Engineer: A binder for this site on the putative bacterial pre-16S rRNA nuclease has to cover nonpolar side chains and exposed backbone while satisfying the charged and polar groups around them.

The target sequence is: MRVLAADIGTVRLGLAVSDPLGLTAQPLPTQPAGSVKQQCRAILGVALGYENGPERGRVSTIVIGHPVKLDGTKSEMTERAEECARVLAEYIRQQFSRAIDILVWDERLTSVAAEQALLGAQVKRRERRERRDQVAAQLILENYLESRRMAAQ

The starting minibinder is: QEEAAEAEAEAYEKLLKKLQEQIDKKREEVEEAAEKGDKKVEELEQELDQLLFLYGFFLAAFQNFLEFWERNRRRRRRRQ

Predicted complex (target, then binder):
Amino acid sequence: MRVLAADIGTVRLGLAVSDPLGLTAQPLPTQPAGSVKQQCRAILGVALGYENGPERGRVSTIVIGHPVKLDGTKSEMTERAEECARVLAEYIRQQFSRAIDILVWDERLTSVAAEQALLGAQVKRRERRERRDQVAAQLILENYLESRRMAAQ
Amino acid sequence: QEEAAEAEAEAYEKLLKKLQEQIDKKREEVEEAAEKGDKKVEELEQELDQLLFLYGFFLAAFQNFLEFWERNRRRRRRRQ
């Protein structure tokens, strides 16, 4: 079953999805961000689209990036991510006949890793910010999948 | 058949592009209604919510189609 990751934003909603075996991550097309409700609707649509397909390819887990500052303090983006998890959980309870795990996932080092990767590729500062936003959901998902693999050993 | 699979892929791409255009237009309508205090803003937001849901739904369906097509293509190559 797949894992779906979301990076809740004020400018763009970042999305990434795993393969049916939960081994690799790929980005999905982004949408302009809107309200938390609108971002949850986009996420719900993706989850239900996979639900309508083969059972092996259904979503078992939705991972919401938890953008806590490096010093551990919360921001407005942190609160939006937590609200998204609550709203999405309610939509899932209403519309799915099965449980889907919804997790908030610490991404304190994910943005640093994305910036370091883009610096290694000699990407300009302006382009790095835009590219970082696009890859953030994929990095959240990769981090989660790696953590899950390590726990299973 | 490969021609039918290519036509289906093009149909998904056209549908997603059309939905994206409708989303972009509906967002502008919501913003304008909200700025004017128009009572229709709630109705427009519900329409936008449905478009966002449909885009995600068909995006996932397209990904399932592409994975099925790629798997079948690899099986045909191995038989040859």
């Amino acid at each position: 079953m797949r894992v779906l990751a979301a990076d809740i934003g004020t400018v763009r909603l970042g999305l990434a999805v795993s393969d049916p075996l939960g081994l690799t991550a790929q980005p999905l097309p982004t949408q302009p961000a809107g309200s938390v409700k609108q971002q949850c609707r986009a996420i719900l649509g993706v989850a239900l689209g996979y639900e309508n397909g083969p059972e092996r390819g259904r979503v078992s887990t939705i991972v919401i990036g938890h953008p806590v500052k490096l010093d551990g303090t919360k921001s407005e983006m942190t609160e939006r991510a937590e609200e998204c998890a609550r709203v999405l959980a309610e939509y899932i309870r209403q519309q799915f006949s099965r449980a889907i795990d919804i997790l908030v996932w610490d991404e304190r080092l994910t943005s640093v890793a994305a910036e370091q990767a883009l610096l290694g590729a000699q990407v300009k500062r302006r382009e790095r910010r835009e590219r970082r936003d696009q890859v953030a959901a994929q990095l959240i998902l990769e981090n989660y999948l790696e953590s899950r693999r390590m726990a299973a050993q | 058949q490969e021609e039918a699979a290519e036509a289906e892929a093009e149909a998904y791409e056209k549908l997603l592009k059309k939905l994206q255009e409708q989303i972009d237009k509906k967002r502008e309508e919501v913003e304008e209604a909200a700025e004017k205090g128009d009572k229709k803003v709630e109705e427009l937001e519900q329409e936008l919510d449905q478009l966002l849901f449909l885009y995600g739904f068909f995006l996932a369906a397209f990904q399932n189609f592409l994975e099925f097509w790629e798997r079948n293509r690899r099986r045909r190559r191995r038989r040859q």

Analyst: All structures and binding effects here are computed, not measured.

Engineer: Take Gly56Asn with Phe57Tyr, on the binder's second helix. Gly56 grazes target Ala42, Gly45 and Val46. Phe57 shares a backbone hydrogen bond with target Gly45 and covers target Leu48, Gly49 and Asn52. Is this variant a weaker or stronger partner?

Analyst: Far weaker, the predictions suggest, with no reliable pose. Position 56 may lack room for a side chain, though the edits aren't separated. The start remains the baseline.

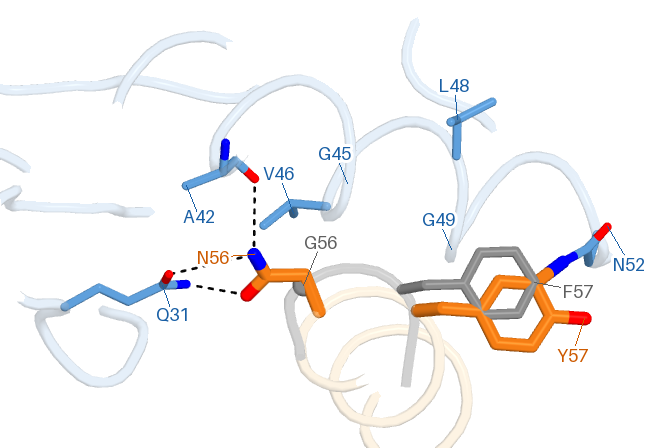
Phe57Tyr and Gly56Asn near target Ala42, Gly45 and Leu48, with old side chains gray, new ones orange and target residues blue. These views use one predicted model apiece and draw its polar contacts as dashes; the text follows the consensus of the predictions, so the two can differ.

Engineer: Does that pair improve affinity if Ala61Gln joins it? Binder Ala61 has no steady target contact.

Analyst: No, predicted affinity drops far below the baseline, again without a dependable pose. Gln61 doesn't rescue the pair.

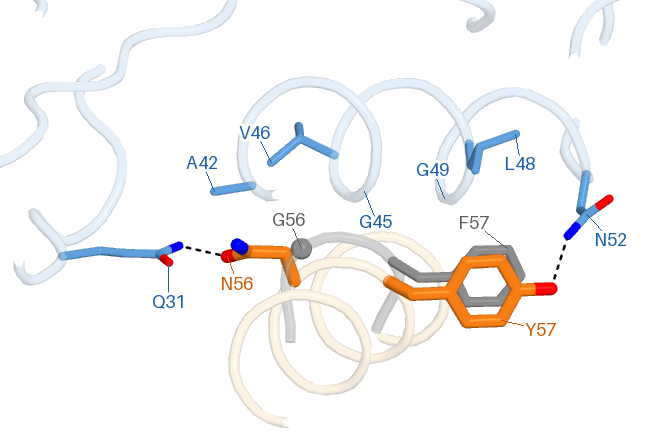
Phe57Tyr and Gly56Asn beside target Gly45, Val46 and Asn52.

Engineer: Suppose the baseline acquires Phe57Tyr, Ala61Gln and Asn64Ile. Binder Asn64 hydrogen-bonds to target Arg2 and rests against target Tyr50. Which way does binding move?

Analyst: Upward in the prediction, so this becomes the baseline. Tyr57 keeps the old contacts and adds a hydrogen bond to target Asn52. Gln61 bonds to the backbone of target Gly49 and Asn52, while Ile64 gives up Arg2 and covers target Tyr50 and Pro54. Each plausibly contributes. Since Tyr57 and Gln61 are accommodated here, Gly56Asn is the likely cause of the earlier losses.

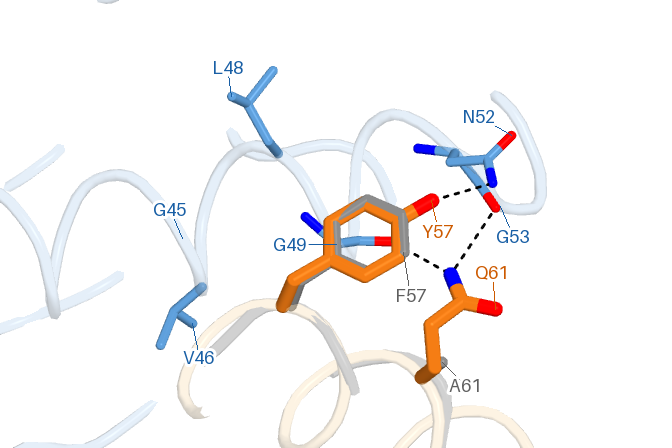
Phe57Tyr and Ala61Gln with target Gly45, Gly49 and Asn52.

Engineer: Would you expect Gly56Arg with Ile64Val to help engagement? They replace the glycine facing the target helix and shorten the side chain on target Tyr50 and Pro54.

Analyst: No, they are predicted to hinder it severely, and no convincing pose emerges. Crowding at position 56 would explain both asparagine and arginine, although valine's share is unknown.

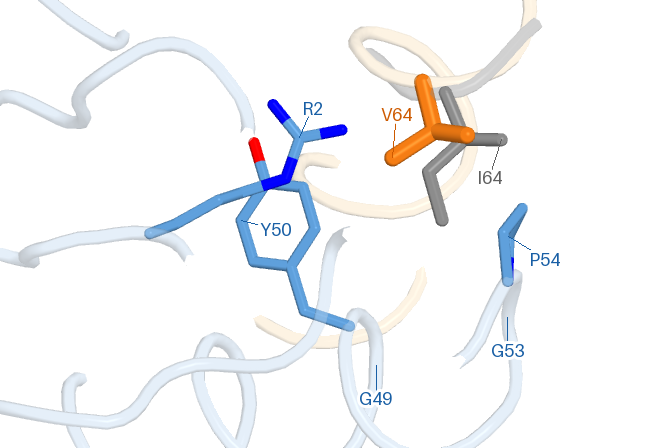
Ile64Val laid onto the baseline pose, near target Tyr50 and Pro54.

Engineer: Any binding penalty from Tyr55Leu with Ile64Leu? Binder Tyr55 lies against target Gln31, and Ile64 against target Tyr50 and Pro54.

Analyst: Yes, a predicted penalty. Both leucines keep those partners, but elsewhere binder Gln20 and Arg27 lose their hydrogen bonds to target Gln31 and Pro32, and binder Asp49 its salt bridge to target Lys37. The altered shapes may shift how the helices sit.

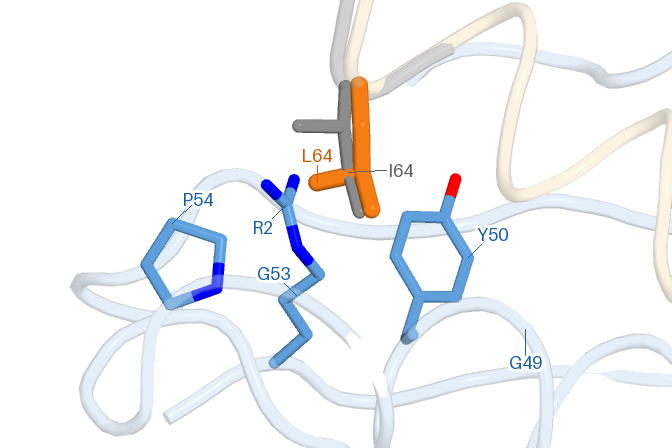
Ile64Leu beside target Arg2, Tyr50 and Pro54.

Engineer: Consider Arg27Lys, Phe53Trp and Tyr55Leu. Arg27, on the binder's first helix, bonds to target Pro32's backbone, and Phe53 covers target Leu44, Gly45 and Leu48. Weaker or stronger?

Analyst: Much weaker, as modelled. Trp53 and Leu55 retain their partners, but Lys27 hardly reaches Pro32, perhaps because lysine is shorter. Binder Gln20 and Asp49 again lose their polar links. That recurrence may implicate the shared Tyr55Leu edit.

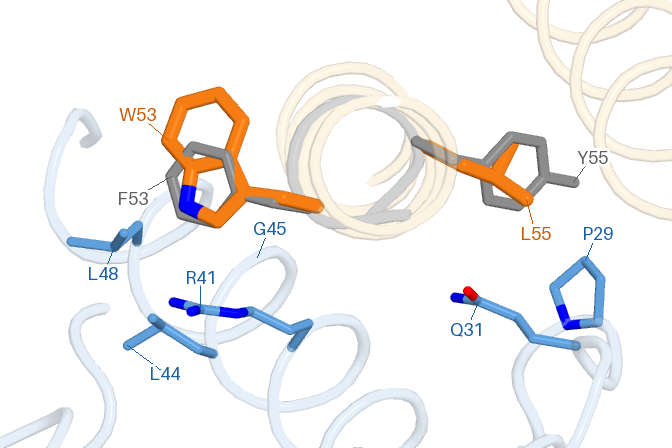
Phe53Trp and Tyr55Leu with target Gln31, Leu44 and Leu48.

Engineer: Tell me whether Asp49Glu with Phe53Leu improves affinity. Binder Asp49 pairs with target Lys37 and touches target Arg41, one helical turn from Phe53.

Analyst: Yes, computed affinity improves, and both edits join the baseline. Glu49 moves its salt bridge to target Arg41 and touches target Gln38. Leu53 keeps target Leu44 and Leu48 but leaves Gly45, and binder Arg27 settles against target Pro32. The longer acid may reach Arg41 better, while leucine seems sufficient for the nonpolar patch. Neither edit can take sole credit.

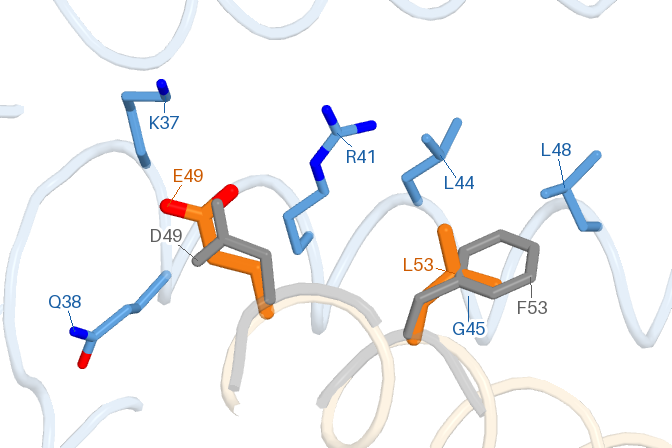
Phe53Leu and Asp49Glu near target Lys37, Arg41, Leu44 and Leu48.

Engineer: Where does binding go with Arg27Gln, Leu52Glu and Tyr57Thr? Arg27 now touches target Pro32 and bonds to target Gln38. Leu52 sits among target Gln31, Gln38 and Ala42, and Tyr57 spans target Leu48, Gly49 and Asn52.

Analyst: Steeply downward, by prediction. Gln27 and Glu52 both bond to Gln38, and Glu52 pairs with target Arg41, but binder Glu49 loses that bridge. Thr57 keeps its backbone bond yet reaches neither Leu48 nor Asn52 on the target. A relocated salt bridge probably cannot repay the lost packing.

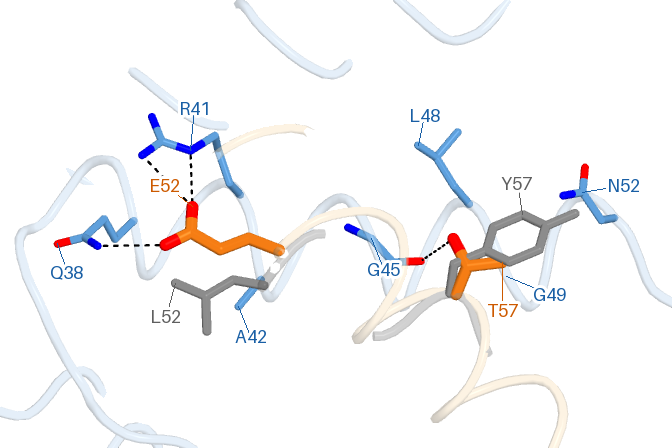
Tyr57Thr and Leu52Glu with target Gln38, Arg41 and Gly49.

Engineer: Should Gln20Leu with Gln61Tyr help? Binder Gln20 hydrogen-bonds to target Gln31, and Gln61 to the backbone of target Gly49 and Asn52.

Analyst: No, they are expected to hinder engagement. Leu20 has no lasting contact. Tyr61 lies against both of Gln61's partners but bonds only to Asn52. Glutamine's amide probably suits these polar groups better.

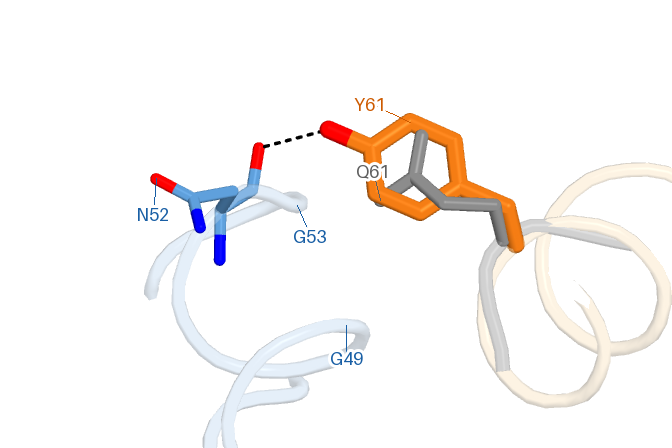
Gln61Tyr beside target Gly49, Asn52 and Gly53.

Engineer: Any penalty from Arg27Tyr with Ala60Leu? Arg27 meets target Pro32 and Gln38, while Ala60 nestles among target Val46, Gly49 and Tyr50.

Analyst: Yes, a large predicted penalty, with no trustworthy pose. Leucine may overfill alanine's space, though losing the arginine could matter too.

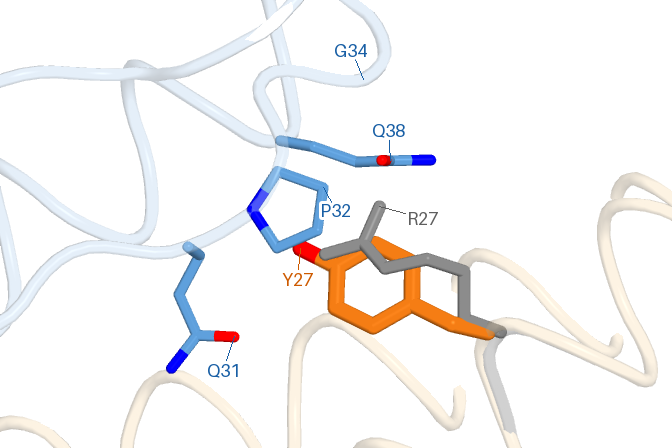
Arg27Tyr laid onto the baseline pose, near target Pro32 and Gln38.

Engineer: Is a variant with Glu49Arg, Tyr57Thr and Gln63Arg weaker or stronger? Glu49 pairs with target Arg41, Tyr57 bonds to target Asn52, and Gln63 contacts target Leu28 and Tyr50.

Analyst: Far weaker in the predictions, and its placement is uncertain. Added positive charge may be repelled by target Lys37, Arg41 and Arg2, and the tyrosine ring is gone again.

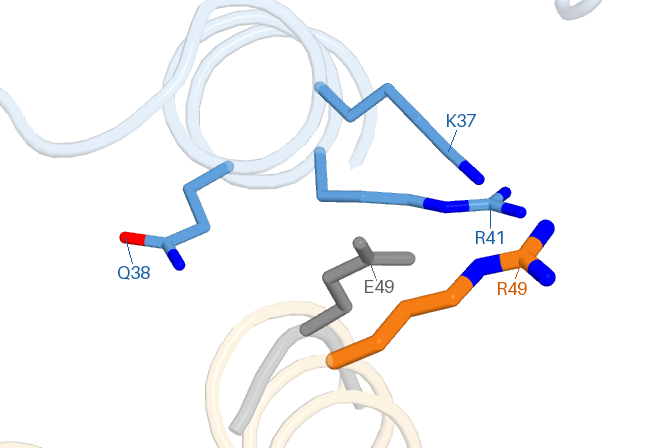
Glu49Arg laid onto the baseline pose, with target Lys37, Gln38 and Arg41.

Engineer: Do Leu48Ile, Leu53Ala and Gln63Glu improve affinity? The binder's Leu48 touches target Gln38, its Leu53 covers target Leu44 and Leu48, and its Gln63 meets target Leu28 and Tyr50.

Analyst: No, predicted affinity falls sharply, leaving no reliable contacts to inspect. Alanine may be too small for the leucine patch, and glutamate may be costly to bury.

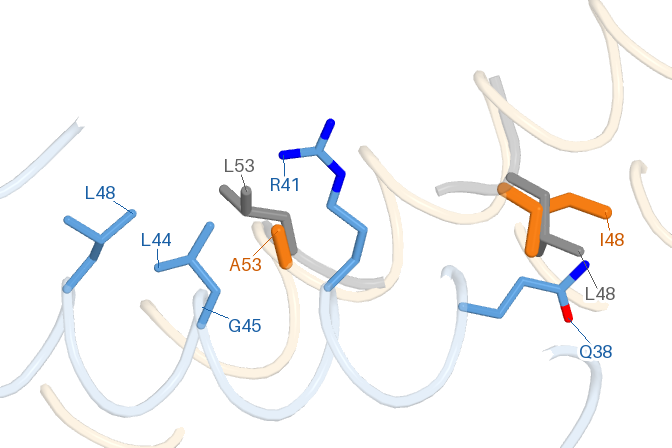
Leu53Ala and Leu48Ile laid onto the baseline pose, near target Gln38, Leu44 and Leu48.

Engineer: If the baseline takes Gln63Gly and Glu67Val, which way does binding move? Gln63 leans on target Leu28 and Tyr50, and Glu67 forms a salt bridge with target Arg2.

Analyst: Far downward, as computed, with no settled pose. Plausibly, glycine removes packing and loosens the helix, while valine forfeits the charge pair.

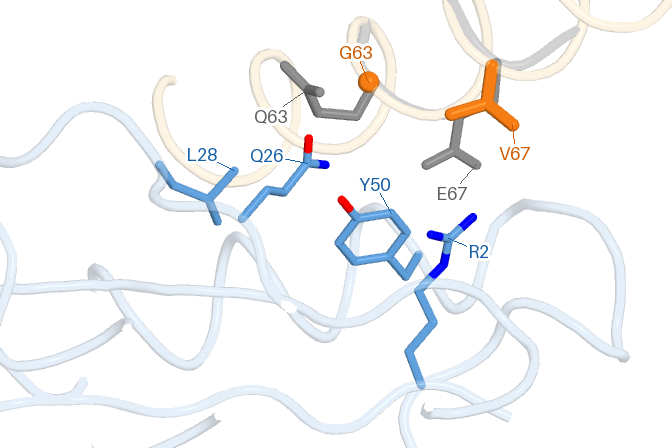
Gln63Gly and Glu67Val laid onto the baseline pose, with target Arg2, Leu28 and Tyr50.

Engineer: Would Glu21Lys with Ile23Val help? On the binder's first helix, Glu21 has no steady partner and Ile23 touches target Gln31.

Analyst: No, predicted engagement is about the same, so the baseline stays. Val23 only brushes Gln31, and binder Leu53 picks up target Gly45. Both edited positions seem peripheral.

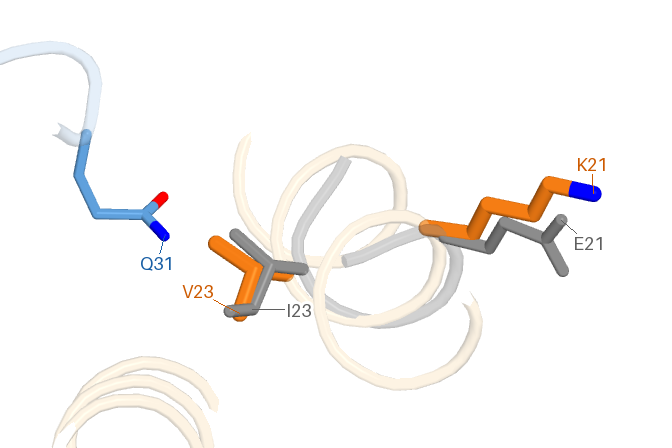
Ile23Val and Glu21Lys with target Gln31.

Engineer: Any penalty from Leu53Ile, Tyr55Phe and Leu59Val? Leu53 covers the target's leucine patch, Tyr55 now just skims target Pro29 and Gln31, and Leu59 rests on target Leu28 and Pro29.

Analyst: Essentially none is predicted, and no bonus either, so the baseline holds. Ile53 shifts to target Arg41 and Gly45, Phe55 still skims, and Val59 keeps only Pro29. Binder Glu49 gains a salt bridge to target Lys37, and binder Gln63 a hydrogen bond to target Gln26, which may offset lost packing.

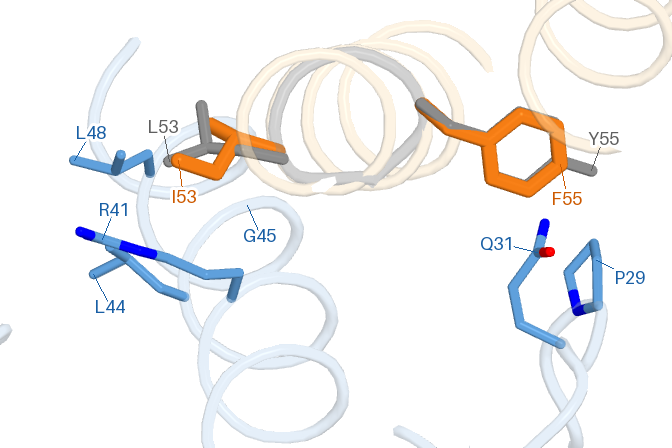
Leu53Ile and Tyr55Phe near target Pro29, Gln31, Arg41 and Gly45.

Engineer: Weaker or stronger with Arg27Phe, Gln61His and Glu67Asp? The old residues bond, respectively, to the target's Gln38, its Gly49 and Asn52 backbone, and its Arg2.

Analyst: Much weaker, it appears from the model, and the pose changes. Phe27 meets target Arg41, Tyr91 and Phe96, His61 lies on target Pro54, and Asp67 has no stable partner. The original polar links may help hold the binder in register.

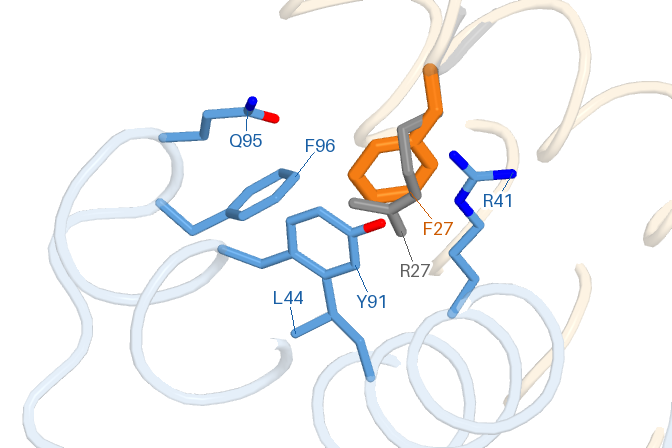
Arg27Phe with the old binder laid onto the new pose, near target Arg41, Tyr91 and Phe96.

Engineer: Does affinity improve with Tyr57Thr, Leu59Asn and Ala60Phe? Tyr57 and Ala60 flank target Gly49, and Leu59 covers target Leu28 and Pro29.

Analyst: No, computed affinity drops heavily, without a credible pose. Phenylalanine may crowd position 60, as suspected for leucine, while the other edits remove nonpolar surface.

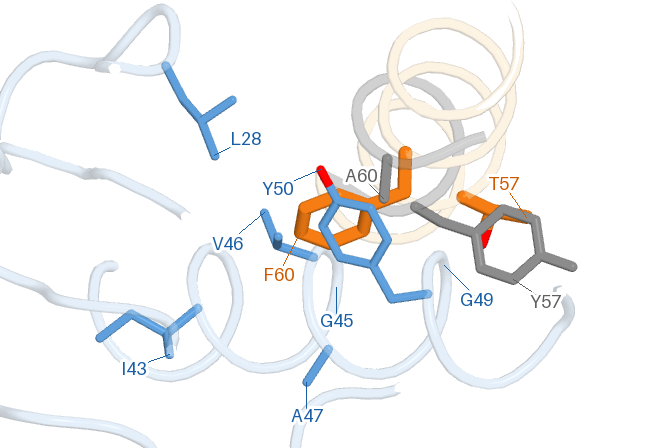
Tyr57Thr and Ala60Phe laid onto the baseline pose, near target Val46, Gly49 and Tyr50.

Engineer: Which design is best overall?

Analyst: The one carrying Asp49Glu, Phe53Leu, Phe57Tyr, Ala61Gln and Asn64Ile. It is predicted to bind far better than the start, with a confidently modelled interface.

Its sequence is: QEEAAEAEAEAYEKLLKKLQEQIDKKREEVEEAAEKGDKKVEELEQELEQLLLLYGYFLAQFQIFLEFWERNRRRRRRRQ

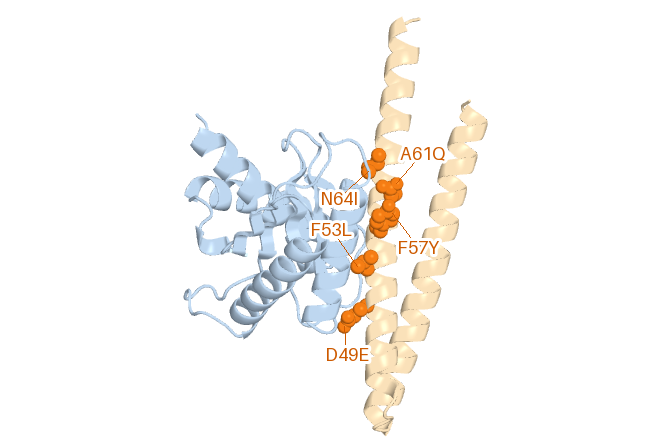
The final complex, target pale blue and binder pale orange, with side chains that differ from the start as orange spheres.

Engineer: What does this target want from a binder?

Analyst: The predictions favor a second helix that lies close against the target, with small Gly56 and Ala60 facing the stretch from target Ala42 to Tyr50. Around them they favor aliphatic side chains at binder positions 52, 53, 59 and 64, with some latitude at 53 and 59, and isoleucine as the best-supported choice at 64. Binder Tyr57 supplies packing and hydrogen bonding, Gln61 satisfies exposed target backbone, and Gln63 covers target Leu28 and Tyr50.

At the ends, they favor glutamates at 49 and 67, facing target Arg41 and Arg2. The first helix adds hydrogen bonds from Gln20 and Arg27 to target Gln31 and Gln38.

They disfavor variants with bulk at 56 or 60, threonine at 57, positive charge at 49 and 63, or replacements for Arg27 and Glu67. Because every variant combines edits, these preferences for individual positions remain inferences.